# A minibinder against a bacterial EVE domain-containing protein

Target, an EVE domain-containing protein: MPLIYYWRSDNYYRDLDEGASYHLNQRNSTLHELELGDSLWAFTRRSDGTYVLAAELIVKTKTFNPPSFEYGPYRIWGDLEKSRYFRLEGQKSIEPIIRSLSLKPTARYLGQAFQGNAAVRRIDSEAHLILAEAARNLTLEPRAHLLPE

Starting minibinder: LELDFDFKNSENVQQDQNRFNEDAEVKKAFLDYLDKLEKEGKLKKGSKRRAKRAKKIAEKLAKLKAKGKLTKKQQQEYYRLASSFLSIAMAFLN

In silico complex, binder last:
């Protein structure tokens, strides 16, 4: 079952500066309910306040972090070839689409509906197809260019 | 040092993750491997940026560790940087 994840913008920009990522950590065990090959959709808030798609991680493997790890004991690794990062500039807001999904987040600011244990949520196959269509023509983030050839 | 990362086998990935998190010699071996690739001209432009970032992260990790006793915020920074270092290593060793 695919998941949707709010990647807080401070964490997103830190990751852009520091590493290639291709992983996600959570305190919520929902992260490990993903099956191999499932999609995890990540959205973030651009500096102008617009919510946009940041990534689709295709789950390759699941691991555990040390007990003291700040971001929780659950980790997934994304498939380096199948996972996608999207360039944030030029995207229209993804907020109307996310608010229309069956989980129907109601917070005034969309990111508020995805905090703490609610940062990652299950979505159905219909929501996945809607997100996949929204992502179809997006420009990929140069991070894929940084992978070994 | 040969790191046996296999993204298709989650048991091996967990073991490699643990080794990178816990063993300074494994981190050093990876950095030496990157230096070797660079000297042999085997790094493409994007991989050079990733290798440079790994070295910068390793320097930050060493600086934090040298302080000995870390605050909670410094511990959080250490784990975050270690995770980023591992992500870079996974990209090179797949």
């Amino acid at each position: 079952m695919p998941l949707i994840y709010y990647w807080r913008s401070d964490n997103y920009y830190r990751d852009l500066d520091e590493g290639a990522s291709y992983h996600l950590n959570q305190r919520n065990s929902t992260l490990h309910e993903l099956e191999l090959g499932d999609s995890l959709w990540a959205f973030t808030r651009r500096s102008d306040g617009t919510y946009v798609l940041a990534a689709e991680l295709i789950v390759k493997t699941k691991t555990f972090n040390p007990p003291s790890f700040e971001y929780g004991p659950y980790r997934i690794w994304g498939d380096l070839e199948k996972s996608r990062y999207f360039r944030l500039e030029g995207q229209k807001s993804i907020e109307p689409i996310i608010r229309s999904l069956s989980l129907k987040p109601t917070a005034r600011y969309l990111g508020q509906a995805f905090q703490g244990n609610a940062a990652v949520r299950r979505i159905d196959s219909e929501a996945h197809l809607i997100l996949a269509e929204a992502a179809r023509n997006l420009t990929l983030e140069p991070r894929a260019h940084l992978l070994p050839e | 040092l040969e790191l046996d990362f296999d993204f298709k086998n989650s048991e091996n990935v967990q073991q490699d993750q643990n080794r990178f998190n816990e063993d300074a010699e494994v981190k050093k071996a990876f950095l030496d491997y990157l230096d070797k690739l660079e000297k042999e001209g085997k790094l493409k432009k994007g991989s050079k940026r990733r290798a440079k970032r790994a070295k910068k992260i390793a320097e930050k990790l060493a600086k934090l560790k040298a302080k000995g006793k870390l605050t909670k915020k410094q511990q959080q920074e250490y784990y975050r940087l270690a995770s980023s270092f591992l992500s870079i290593a996974m990209a090179f060793l797949n």

All structures and outcomes here were computed rather than measured, with each effect obtained by comparing predicted interfaces.

## Helix 4 and the flanking contacts

The first variant was F7I+R53K+M90T. In the starting binder, F7 rested against target K60, R53 against target E18, and M90 against target W77. Predicted affinity fell sharply relative to this baseline. The complex could not be modelled with confidence, and although all three substitutions shortened or slimmed a contacting side chain, none could be singled out.

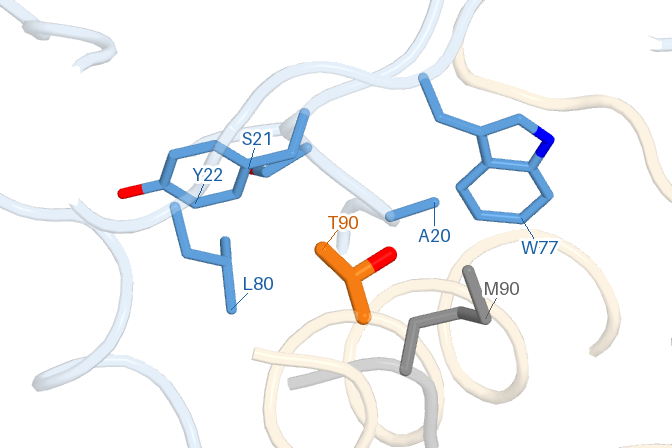
M90T near target S21, W77 and L80, with the old side chain in gray, the new one in orange and target residues in blue. Only one of the repeated predictions is pictured each time, with dashes for its possible hydrogen bonds; some don't hold up in repeat predictions, and the text doesn't count them.

R80Y+M90K replaced the methionine on target W77 and an arginine that formed a salt bridge with target E18 while lying against target R14 and Y71. By the model's reckoning, this variant was a weaker binder than the baseline. No reliable pose emerged. Tyrosine cannot form the salt bridge, and lysine brings charge to a nonpolar contact, so either may have contributed.

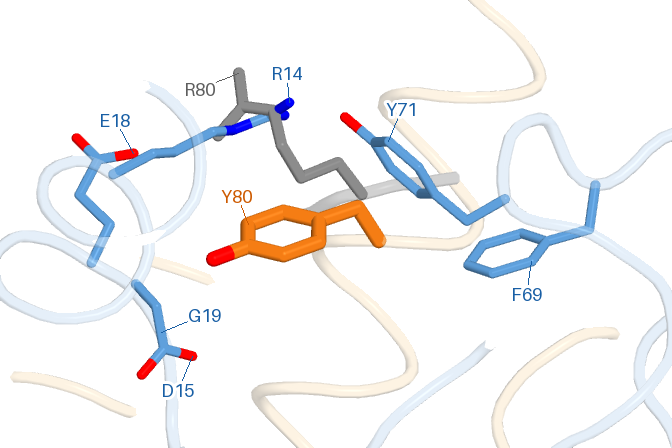
R80Y near target R14, E18 and Y71.

K44D altered a binder loop residue that touched target E149. For predicted binding, the substitution was detrimental. The pose was uncertain, but a carboxylate in place of lysine would plausibly repel that glutamate.

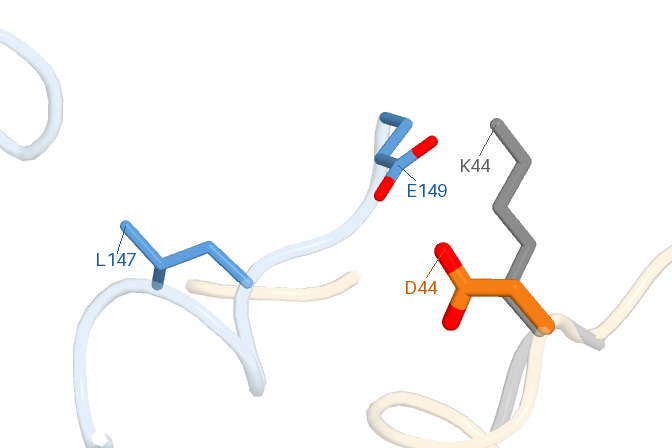
K44D overlaid on the earlier pose, beside target L147 and E149.

K27H+F92N changed two binder residues with no steady target contact. Compared with the baseline, it showed a gain in predicted affinity and was carried forward. The pose shifted: N92 grazed target H145, and the backbone of binder A91 formed a hydrogen bond to that histidine, while some packing elsewhere was lost. H27 made no steady contact. Helix 4 may have settled better against this target loop, though neither substitution was tested alone.

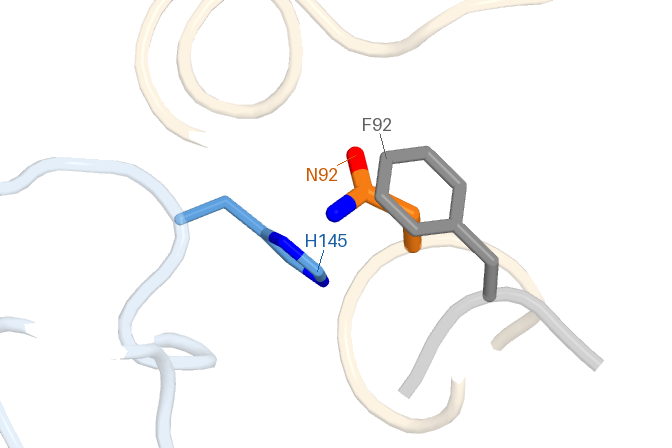
F92N near target H145, with the old binder overlaid on the new pose.

## The polar face of helix 4

R80F+S83R+S87D came next. In the new baseline, R80 only brushed target E70, S83 touched target F69 and hydrogen-bonded to target R75, and S87 lightly contacted target S21 and H23. In the model, the variant appeared much worse at binding, and it had no dependable pose. The larger replacements for the serines may have crowded the interface, with R83 also facing the like charge of target R75.

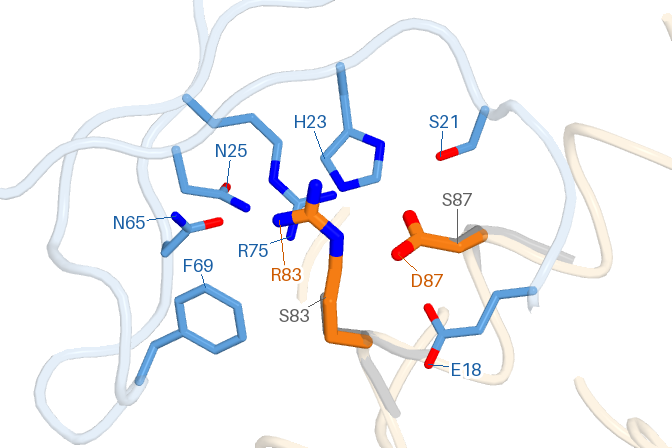
S83R and S87D overlaid on the earlier pose, near target S21, H23, F69 and R75.

S84E replaced a binder serine that hydrogen-bonded to target E18. Versus the baseline, it was predicted to bind far worse. The model could not place it securely. A hydroxyl can donate a hydrogen bond to a carboxylate, whereas a second, bulkier carboxylate would probably be repelled.

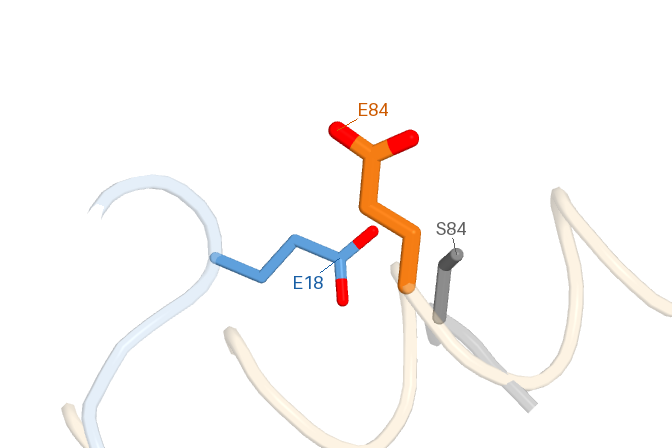
S84E overlaid on the earlier pose, beside target E18.

## Contacts around target W77 and E70

Q17F+Y79L+S84K changed the same serine, a tyrosine resting on target P66, and a glutamine in helix 1 that hydrogen-bonded to target T63, N65, W77 and the F64 backbone. Predicted affinity fell, and the baseline was retained. F17 packed against target T63, R75 and W77, L79 touched target P66 and F69, and K84 formed a salt bridge with target D15. These contacts probably failed to repay the loss of the glutamine's hydrogen bonds, although the three effects could not be separated.

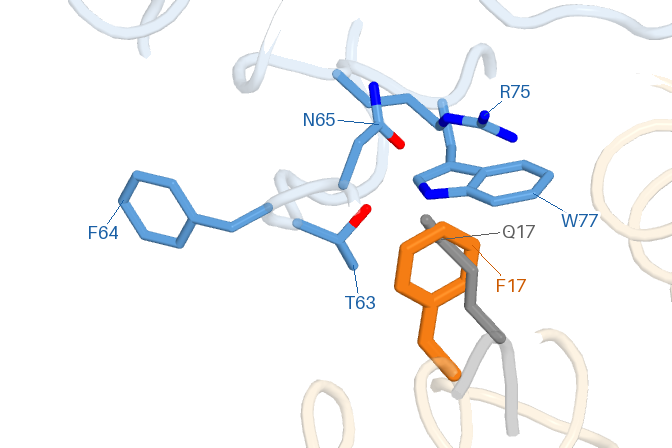
Q17F among target T63, F64, N65, R75 and W77.

M90T was then tried alone, removing the methionine that lay on target W77. By the model's reckoning, it was a far weaker binder than the baseline, with no trustworthy pose. Short, branched threonine probably could not cover the indole ring as a long, flexible, nonpolar side chain did. This substitution might therefore have sufficed to explain the first variant's result.

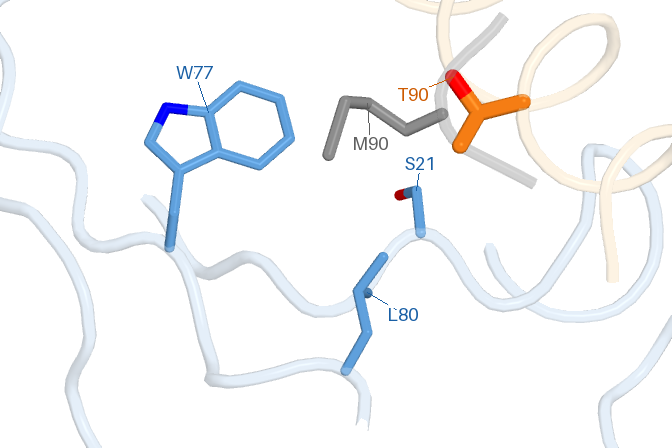
M90T overlaid on the earlier pose, near target S21, W77 and L80.

Q76N shortened a binder glutamine that just reached target S68. For predicted binding it was beneficial, and the variant became the baseline. N76 packed against target E70 and hydrogen-bonded to its backbone. Binder R80 regained its salt bridge with target E18, and binder S87 bonded to the target S21 backbone. An amide shorter by one methylene apparently fitted this loop better and may have helped seat the whole helix.

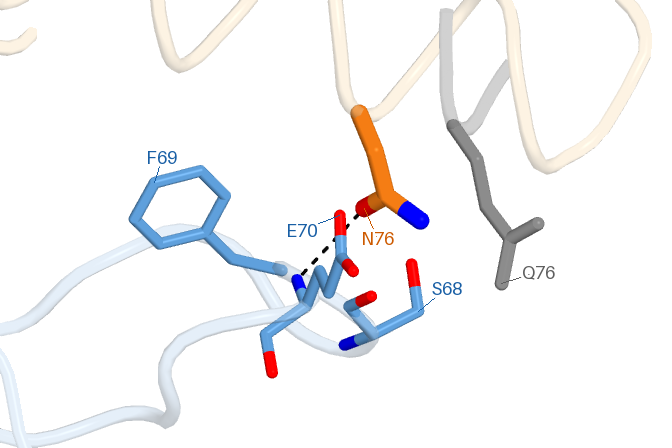
Q76N beside target S68, F69 and E70.

## The central contacts and the target's C-terminal loop

Q17D+K44R+S87N altered the glutamine bonded to target T63, F64, N65 and W77, a lysine now lying on target L147 and P148, and a serine bonded to the target backbone at G19 and S21. Compared with the baseline, it showed a large loss of predicted affinity. The binder adopted a different pose, in which D17 only grazed target R14, N87 skimmed target T61 to T63, and R44 had no steady partner. Aspartate lacks glutamine's reach and its hydrogen-bond donor, which may have helped dislodge the binder.

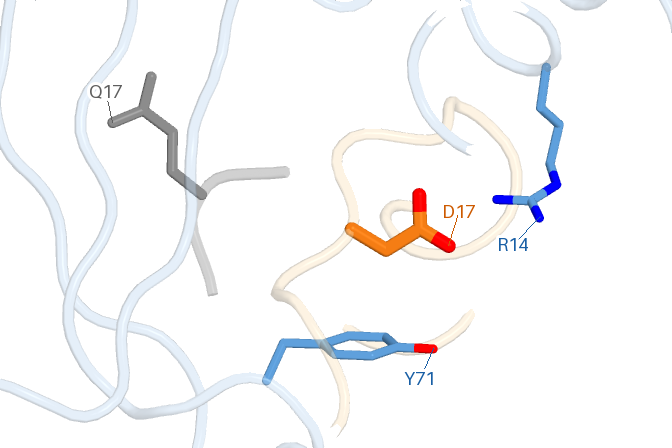
Q17D near target R14 and Y71, with the old binder overlaid on the new pose.

S47W+L86F enlarged two binder residues: S47 touched target L146 and bonded to the target H145 backbone, while L86 packed against target W77. In the model, the variant appeared far worse at binding. Its placement was unresolved, and either aromatic ring may have been too bulky for its site.

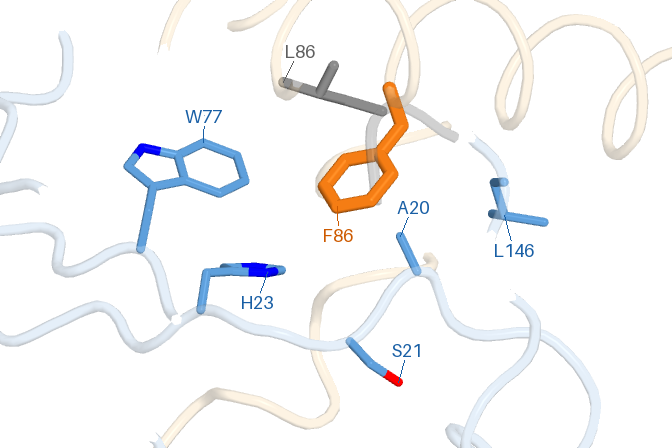
L86F near target S21, H23 and W77.

In I57E+N92D+L93I, the original I57 brushed target E18, N92 lay against target L146 and bonded to its backbone, and L93 had no steady contact. The variant was predicted to bind much worse than the baseline and yielded no convincing pose. E57 may have repelled target E18, and D92 would have lacked the amide donor suited to a backbone carbonyl.

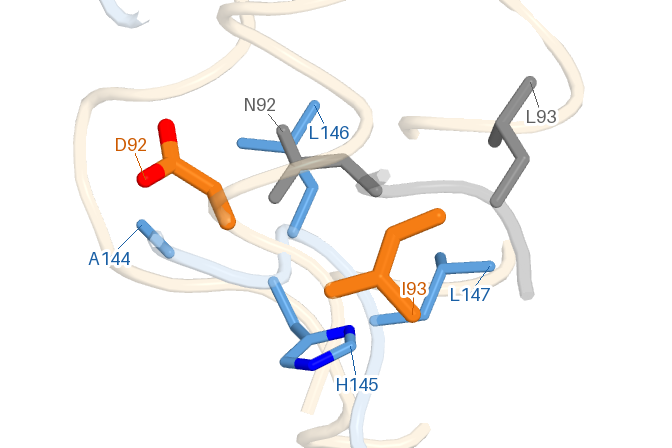
N92D and L93I overlaid on the earlier pose, near target A144 to L147.

## The periphery and helix 4

K48E+E59R+K67L changed three helix 3 residues, none in steady contact with the target. Predicted affinity rose, and all three were kept. The replacements made no steady contacts either, although binder I57 now packed against target E18 and binder A91 against target A144. The effect was presumably indirect, and the contacts did not reveal its cause.

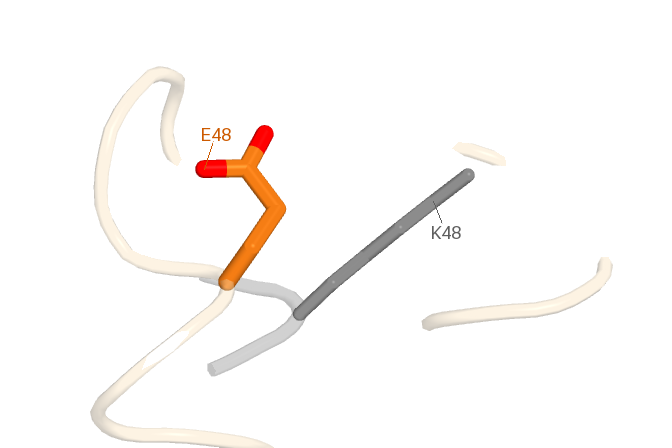
K48E, with no target residue close enough to be drawn.

D4E+K8N+D16W changed two binder residues without steady contacts, along with K8, which just touched target K60. By the model's reckoning, it was a stronger binder, and it became the baseline. N8 hydrogen-bonded to target K60, binder F7 packed against target K60 and L80, and binder Q17 gained a bond to target R75. E4 and W16 found no steady partners. Exchanging a like charge for a hydrogen-bond acceptor was a plausible but unisolated cause.

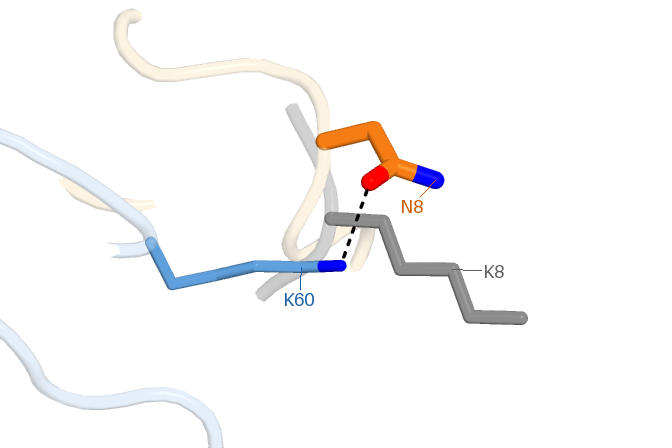
K8N beside target K60.

N76F+Y79L+L81R replaced the asparagine bonded to the target E70 backbone, the tyrosine on target P66 and F69, and a leucine that grazed target E18. For predicted binding it was severely detrimental, and the baseline stood. F76 still touched target E70 but lost the hydrogen bond, L79 kept the tyrosine's partners, and R81 formed a salt bridge with target E18. Meanwhile, binder R53 lost its salt bridge with target D17, and binder R50 and A51 lost contacts with the target's C-terminal loop. Together these losses probably outweighed the new ion pair.

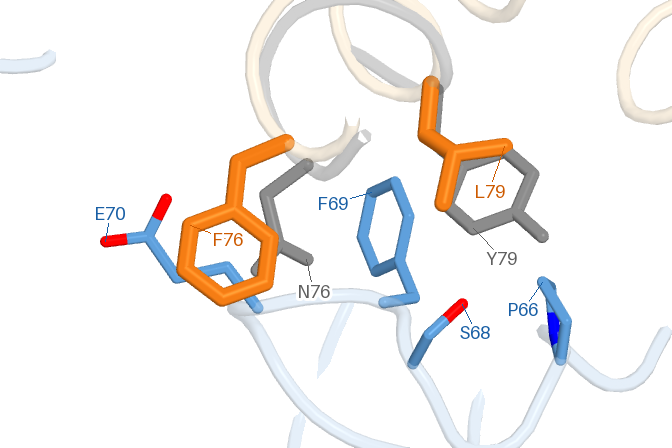
Y79L and N76F near target P66, S68, F69 and E70.

## What the target favored

The best design carried D4E+K8N+D16W+K27H+K48E+E59R+K67L+Q76N+F92N. It had a confidently modelled interface and was predicted to bind far better than the starting design.

Final minibinder: LELEFDFNNSENVQQWQNRFNEDAEVHKAFLDYLDKLEKEGKLKKGSERRAKRAKKIARKLAKLKALGKLTKKQQNEYYRLASSFLSIAMANLN

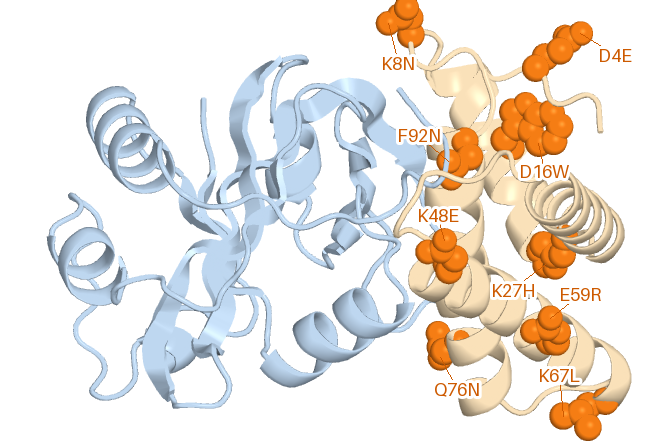
The final complex, with the target in pale blue, the binder in pale orange and side chains that differ from the start as orange spheres.

The predictions favored nonpolar packing on target W77, supplied by binder M90 and L86, surrounded by well-placed polar groups. Amides suited binder position 17, against target T63 to N65, R75 and W77; position 76, against the target E70 backbone; position 92, against the target's C-terminal loop; and position 8, beside target K60. Small serines were favored at binder positions 83, 84 and 87, with R80 and S84 engaging target E18.

The predictions disfavored threonine at binder position 90 and acidic residues at 44 and 84, each tested alone. Combined substitutions also argued, less firmly, against trading hydrogen-bonding side chains for aromatic bulk, and new salt bridges did not rescue variants that had lost established hydrogen bonds.